# Sequence changes at the interface between a nanobody and Gar1

The target was the H/ACA RNA-protein complex protein Gar1 from Sulfolobaceae, and the binder was a nanobody. All structures and all effects on binding given here were computed, the latter from a structure prediction model's assessment of the interface; none was measured.

Target sequence: MTRSRLIELGTYEKKTLKNKYLIKANKNDYVHLNPIGKIIIDEQGKRVAKVIDVIGNINEPYILAYPLTEDEPKTKLYLEITNRESKKRRNRR

Starting nanobody sequence: QVQLQESGGGLVQAGGSLRLSCAASGSVSNILNMTWYRQAPGKQREWVATMFSSGRTNYASSVEGRFTLSRDNAKNTVYLQMNSLKPEDTAVYYCNLIRNLELYWGQGTQVTVSS

This is the structural model for those sequences.
């Protein structure tokens, strides 16, 4: 059995011209969590995007993300912080 | 801490039915949702259906009309009734839940649908 921690991110704002998701993030400091490459999930636990970059200013950050679904997210979004055990086991892929 | 256990998988002929269970134990207050995923060999894990704490349900289009969620709050268990099963439904079925900003996964249960 595995467990991961969720950090509330914010909500989907729009799709960019290069077909990426732009998410308006809460004021939480995501930099210390190293968010790039991590999975974004919705309130249903569905994997909806993967973080490409954190942009904007420190007071109004945005998340640029690669879509993993065809439908735009409609719920509050969360950053998934995976447990070491799950990641370490599958590291050699 | 929360522990999840899936059960109810097995071998069934196409057109048949199975009922999966996802039982939660431990500290089970404030569960936001309980969700079923499945993963077939060589494929990415696929969302199947979600039961929210309100009792609202949501289904992937590939299973809507065939699969039905229900729950027993006294046992902290969500059921996935799978009817009209197809070979394409063959997969390991996982449940997860979200509680207090943590996502928990079970070990999975195998469902095999033969022609």

## Leucine in place of Asn96 and valine in place of Tyr104

The first mutant carried two substitutions in CDR3 of the starting design. Asn96 made only slight contact with the target's Gly45, whereas Tyr104 lay against the target's Arg3. With both substitutions, binding to the target was predicted to be better, and the double mutant became the best design so far. Leu96 still made only light contact, now with Gln44 and Gly45, while Val104 reached both Met1 and Arg3. Elsewhere, the binder's Gln1 packed against Arg3, and the backbone of Val2 formed a hydrogen bond to the same residue. A smaller side chain at position 104 may have let the binder's N-terminus approach, although the pair was not separated here.

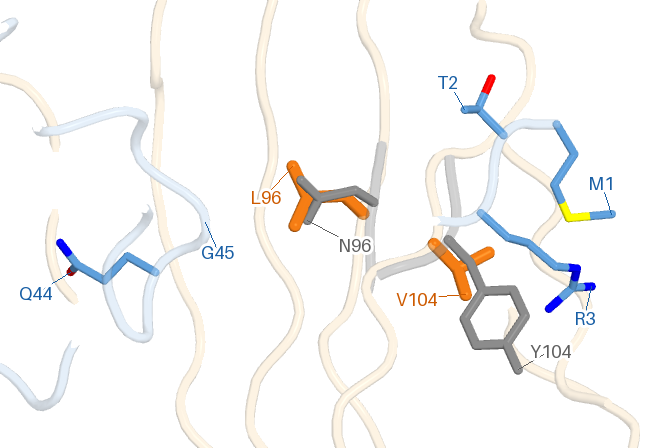
Leucine in place of Asn96 and valine in place of Tyr104 near the target's Met1, Arg3 and Gly45, with old side chains in gray, new ones in orange and target residues in blue. Throughout, dashed lines are the polar contacts of just the one model drawn; a bond that most other predictions lack is treated as absent in the text.

## Proline in place of Asn58 and phenylalanine in place of Ile98

In CDR2, Asn58 hydrogen-bonded to the target's Gln44 and packed against it. In CDR3, Ile98 packed against Leu6 and Glu43 of the target. The variant with both substitutions had a higher predicted affinity than the best design so far, and both were carried forward. Pro58 kept only marginal contact with Gln44, but Thr50 of the binder now hydrogen-bonded to that residue. Phe98 added Tyr78 to its contacts, plausibly because an aromatic ring offers more surface than isoleucine. Which substitution mattered more cannot be told from this mutant.

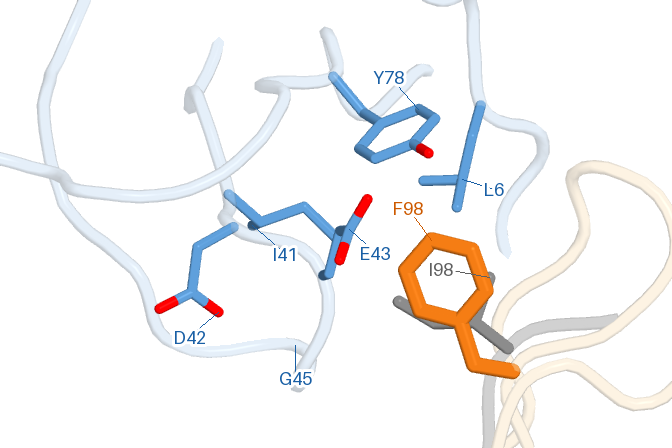
Phenylalanine in place of Ile98 near the target's Leu6, Glu43 and Tyr78.

## Isoleucine in place of Phe98 and tyrosine in place of Val104

This mutant returned two CDR3 positions to their starting residues. Phe98 packed against the target's Leu6, Glu43 and Tyr78, and Val104 against Met1 and Arg3. Introduced together, the substitutions gave an affinity predicted to be severely compromised, and neither was kept. Ile98 lost Tyr78, while Tyr104 touched the same two target residues as valine had. The hydrogen bonds from the binder's Val2 to Arg3 and from Gln107 to Met1 disappeared. The bulkier tyrosine may have disturbed this edge of the interface, but the two changes were made together.

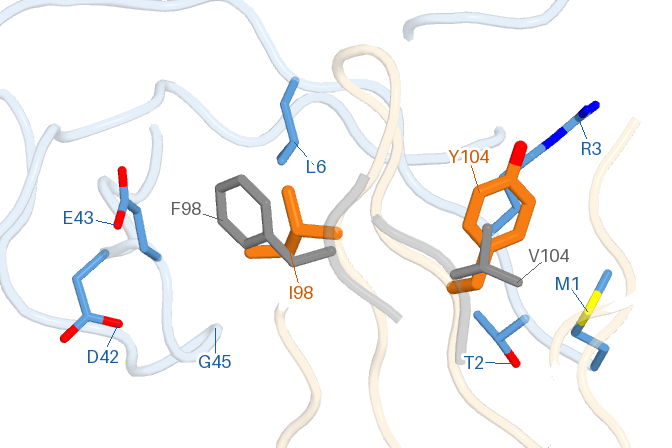
Isoleucine in place of Phe98 and tyrosine in place of Val104 near the target's Met1, Arg3, Leu6 and Glu43.

## Leucine in place of Phe52

Phe52, in CDR2, packed against the target's Gln44. After its replacement by leucine, the binder was predicted to show a large loss in affinity relative to the best design so far, so Phe52 was retained. The model did not place Leu52 reliably enough for its contacts to be read. Leucine is also apolar but lacks the flat aromatic ring, which may be what this position needed against the glutamine.

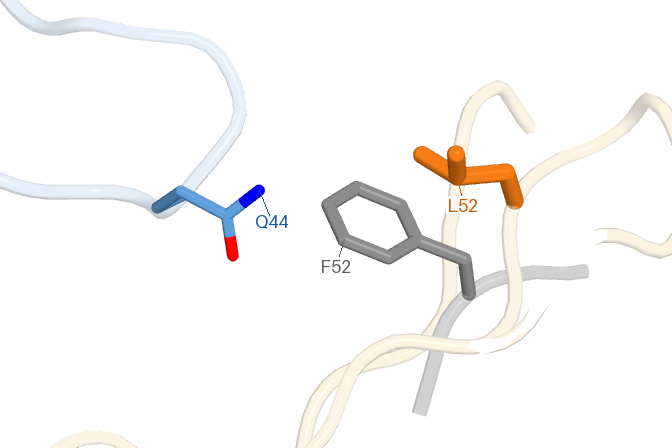
Leucine in place of Phe52 near the target's Gln44.

## Tyrosine in place of Val104

Here the CDR3 change at position 104 was made alone. Val104 packed against the target's Met1 and Arg3. Under this substitution, binding to the target was predicted to be worse, and valine stayed. Tyr104 contacted the same two residues, yet the hydrogen bonds from Val2 to Arg3 and from Gln107 to Met1 were again lost. With no other change present, the result suggests that the larger, more polar side chain came at the expense of neighbouring contacts.

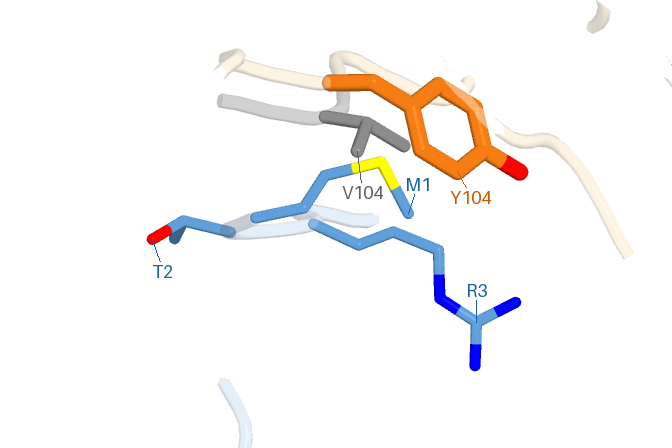
Tyrosine in place of Val104 near the target's Met1, Thr2 and Arg3.

## Tyrosine in place of Glu102

Glu102, in CDR3, formed a salt bridge with the target's Arg3. The tyrosine variant had a much lower predicted affinity than the best design so far, and the glutamate was kept. No dependable placement was obtained for Tyr102. The likeliest reason is the loss of negative charge: tyrosine is normally neutral and could not replace the salt bridge to a positively charged arginine.

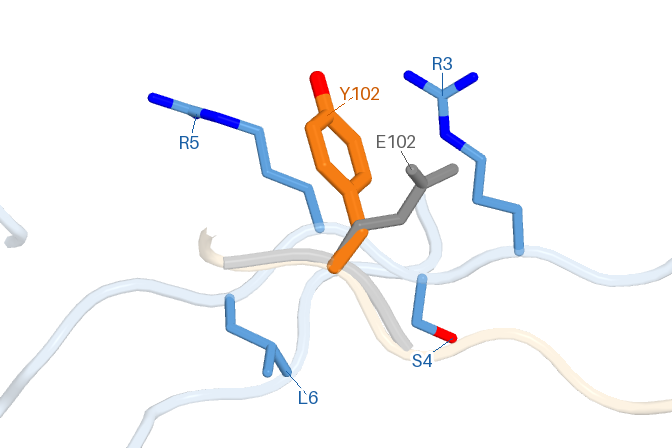
Tyrosine in place of Glu102 near the target's Arg3, Ser4 and Arg5.

## Leucine in place of Phe52 and isoleucine in place of Phe98

This mutant joined a CDR2 substitution to one in CDR3. Phe52 packed against the target's Gln44, and Phe98 against Leu6, Glu43 and Tyr78. Introduced into the binder together, they gave an affinity predicted to be compromised, and both phenylalanines remained. Leu52 only grazed Gln44, Ile98 no longer reached Tyr78, and the contacts of the binder's Leu32 with Glu43 and Thr50 with Gln44 were lost. The predicted loss was nevertheless smaller than for leucine at position 52 alone, which the contacts do not explain.

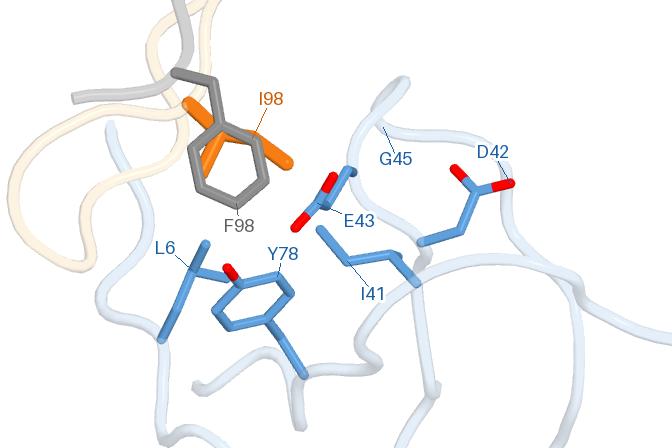
Isoleucine in place of Phe98 near the target's Leu6, Glu43 and Tyr78.

## Glycine in place of Leu101

Leu101, in CDR3, paired with the target's Leu6 through a backbone-to-backbone hydrogen bond, while its side chain packed against Leu6 and Tyr78. After the change to glycine, the binder was predicted to suffer a large loss in affinity relative to the best design so far, and leucine was retained. The modelled position of Gly101 was too uncertain to interpret. Glycine has no side chain with which to cover this apolar surface, and its flexibility may also have weakened the paired backbone.

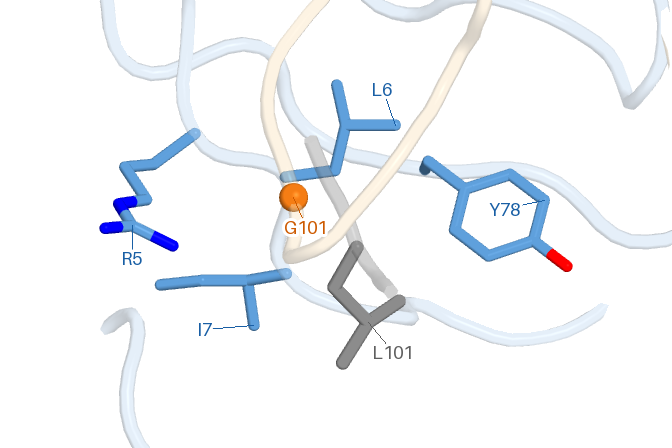
Glycine in place of Leu101, laid onto the earlier design's pose, near the target's Leu6 and Tyr78.

## Serine in place of Asn33

The side chain of Asn33, in CDR1, hydrogen-bonded to the backbone of the target's Glu43. Under the serine substitution, binding to the target was predicted to be better, and Ser33 was carried forward. The shorter residue preserved the hydrogen bond. The binder's Trp47 additionally packed against Gln44, and Phe52 against Glu43, although Gln107 lost its hydrogen bond to Met1. Serine probably suited the site because it is smaller yet still polar, leaving more room for neighbouring side chains.

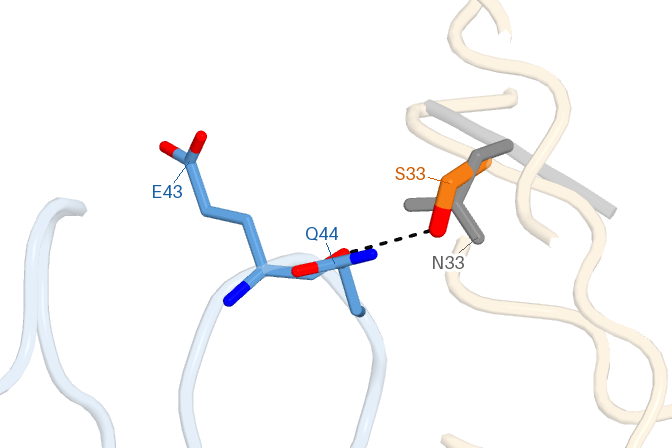
Serine in place of Asn33 near the target's Glu43 and Gln44.

## Leucine in place of Phe52, alongside Ser33

The CDR2 substitution was made again, now in the design containing Ser33, where Phe52 packed against both Glu43 and Gln44 of the target. The variant had a much lower predicted affinity than the best design so far, and phenylalanine remained. Leu52 kept only slight contact with Gln44 and none with Glu43, and the hydrogen bond from Thr50 to Gln44 vanished. As before, the aliphatic side chain seemed a poor substitute for the aromatic ring.

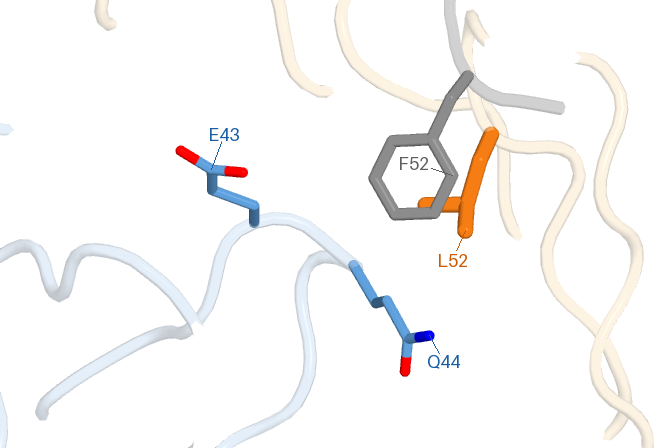
Leucine in place of Phe52 near the target's Glu43 and Gln44.

## Methionine in place of Leu101 and glutamine in place of Leu103

Both CDR3 leucines formed backbone-to-backbone hydrogen bonds, Leu101 with the target's Leu6 and Leu103 with Ser4. The side chain of Leu101 packed against Leu6 and Tyr78, that of Leu103 against Leu6 and Ile41. Introduced together, the substitutions gave an affinity predicted to be severely compromised, and neither was kept. Neither new residue was placed with confidence. Polar glutamine would be expected to fit poorly beside leucine and isoleucine, but the contribution of methionine could not be separated.

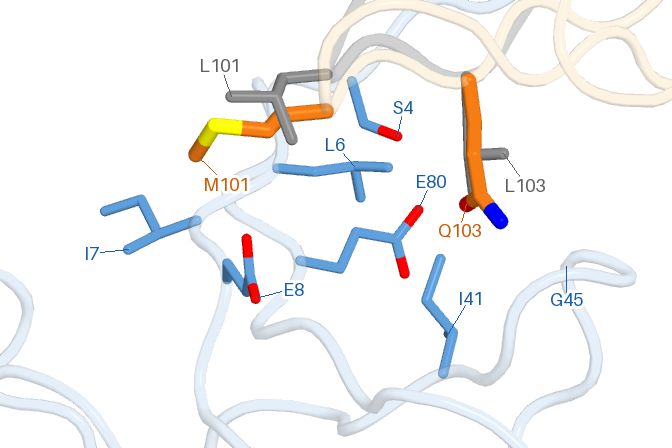
Methionine in place of Leu101 and glutamine in place of Leu103, laid onto the earlier design's pose, near the target's Ser4, Leu6 and Ile41.

## Valine in place of Thr50

Thr50, in CDR2, hydrogen-bonded to the target's Gln44 and packed against it. After the change to valine, the binder was predicted to show a large loss in affinity relative to the best design so far, so threonine stayed. Val50 retained only marginal contact with Gln44. The two side chains are similar in size, but valine has no hydroxyl group, so the missing hydrogen bond to the polar glutamine is the probable cause.

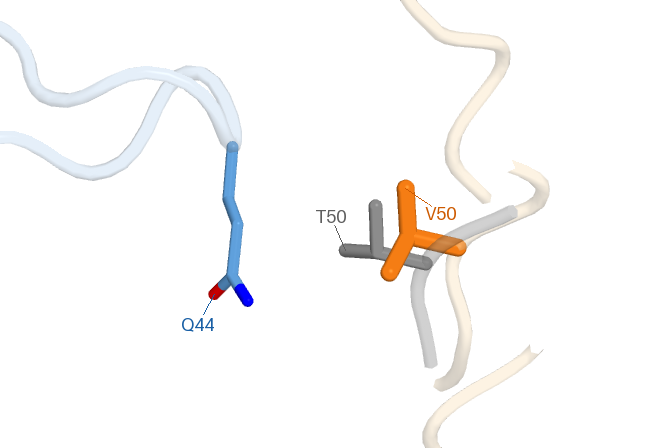
Valine in place of Thr50 near the target's Gln44.

## Valine in place of Leu32 and isoleucine in place of Phe98

Leu32, in CDR1, packed against the target's Glu43. Phe98, in CDR3, packed against Leu6, Glu43 and Tyr78. Under the two substitutions together, binding to the target was predicted to be better, and both were carried forward. Val32 and Ile98 each contacted Glu43, but Ile98 no longer reached Leu6 or Tyr78, and the binder's Trp105 ceased to pack against Thr2. The contacts, fewer overall, do not account for the gain. Nor can it be assigned to either residue.

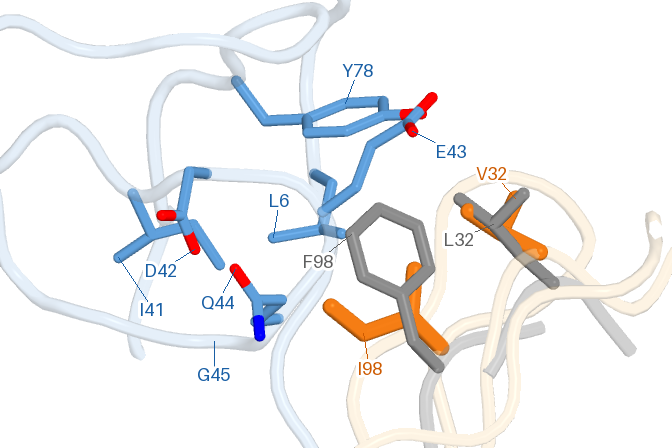
Valine in place of Leu32 and isoleucine in place of Phe98 near the target's Leu6, Glu43 and Tyr78.

## Tyrosine in place of Leu103

Leu103 paired with the backbone of the target's Ser4 and packed its side chain against Leu6. The tyrosine variant had a much lower predicted affinity than the best design so far, and leucine was retained. Tyr103 had no reliable modelled position. Its larger, partly polar side chain was probably too big for the space that leucine occupied.

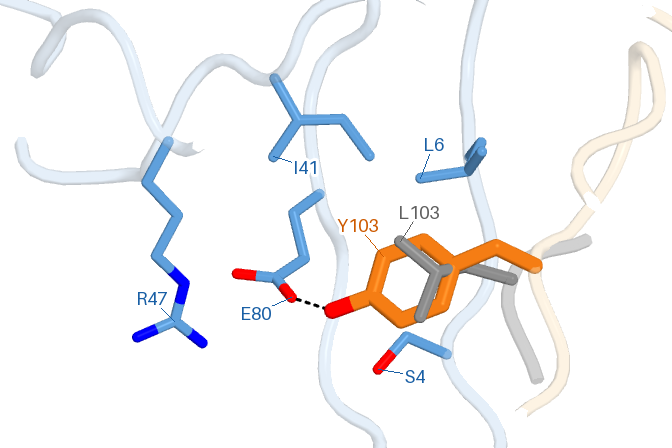
Tyrosine in place of Leu103 near the target's Ser4, Leu6 and Ile41.

## Alanine in place of Phe52

Phe52 still packed against the target's Glu43 and Gln44. Introduced into the binder, alanine gave an affinity predicted to be compromised, and the phenylalanine was kept. Ala52 made no lasting contact with the target. The hydrogen bond from Thr50 to Gln44 was lost, as was the packing of Leu96 against Gly45 and of Leu101 against Leu6. Alanine was presumably too small to fill the place of the ring.

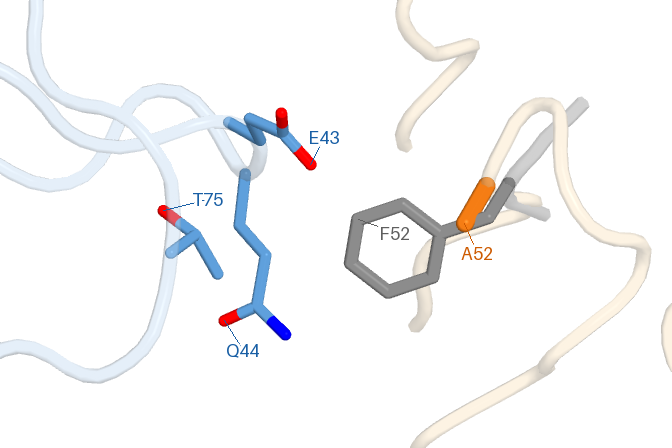
Alanine in place of Phe52 near the target's Glu43 and Gln44.

## Tryptophan in place of Leu103

Leu103 again supplied the backbone pairing with the target's Ser4 and the apolar contact with Leu6. After its replacement by tryptophan, the binder was predicted to show a large loss in affinity relative to the best design so far, and leucine stayed. Trp103 could not be placed confidently. Excess size is the likely reason, since tryptophan is apolar for the most part but far bulkier than leucine.

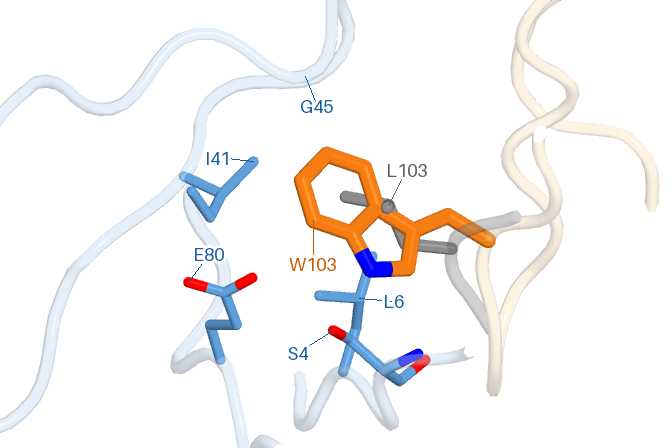
Tryptophan in place of Leu103 near the target's Ser4, Leu6 and Ile41.

## Arginine in place of Ile98

Ile98 packed against the target's Glu43. Under the arginine substitution, binding to the target was predicted to be far worse, and isoleucine was retained. The model gave no trustworthy position for Arg98. Opposite charge on the nearby glutamate was evidently not enough to make arginine favorable in the prediction; its length and charge may have suited poorly a position otherwise occupied by apolar residues.

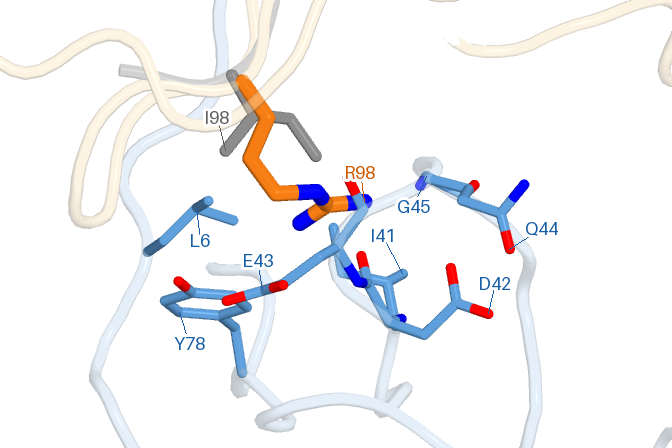
Arginine in place of Ile98, laid onto the earlier design's pose, near the target's Leu6, Glu43 and Tyr78.

## The best design overall

The best design overall was the mutant that introduced Val32 and restored Ile98. It differed from the starting nanobody by Val32, Ser33, Pro58, Leu96 and Val104, and its predicted affinity was far higher.

Final nanobody sequence: QVQLQESGGGLVQAGGSLRLSCAASGSVSNIVSMTWYRQAPGKQREWVATMFSSGRTPYASSVEGRFTLSRDNAKNTVYLQMNSLKPEDTAVYYCLLIRNLELVWGQGTQVTVSS

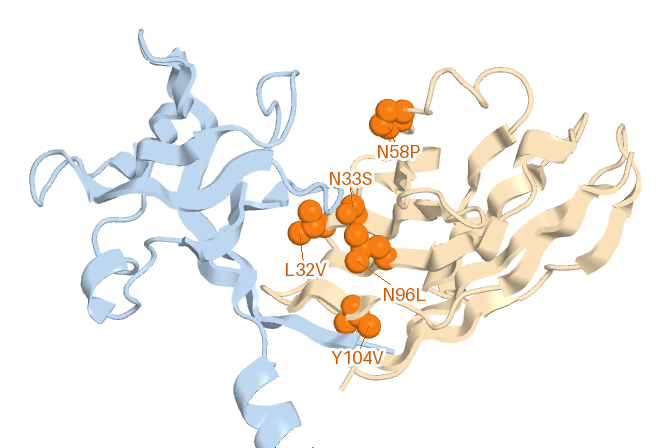
The whole final complex, with the target in pale blue, the binder in pale orange and the side chains that differ from the start as orange spheres.

## What Gar1 wanted from this binder

The predictions favored a CDR3 strand that paired with the target's N-terminal strand. Leucine was favored at positions 101 and 103, where the backbones met Leu6 and Ser4 and the side chains covered apolar surface. Glycine at 101 and aromatic residues at 103 were strongly disfavored; methionine at 101 and glutamine at 103 failed only as a pair. Between them, position 102 favored a negative charge facing Arg3.

Around Glu43 and Gln44, the predictions favored an aromatic ring at position 52, a hydroxyl group able to hydrogen-bond at position 50, and a small polar residue at position 33. Leucine or alanine at 52 and valine at 50 were best avoided. At position 104, compact valine was preferred to tyrosine, a preference supported by the single substitution.

Other lessons are less certain. Position 98 accepted isoleucine or phenylalanine depending on the accompanying residues, but not arginine. Val32, Pro58 and Leu96 each arrived with another substitution, so their separate contributions remain unknown.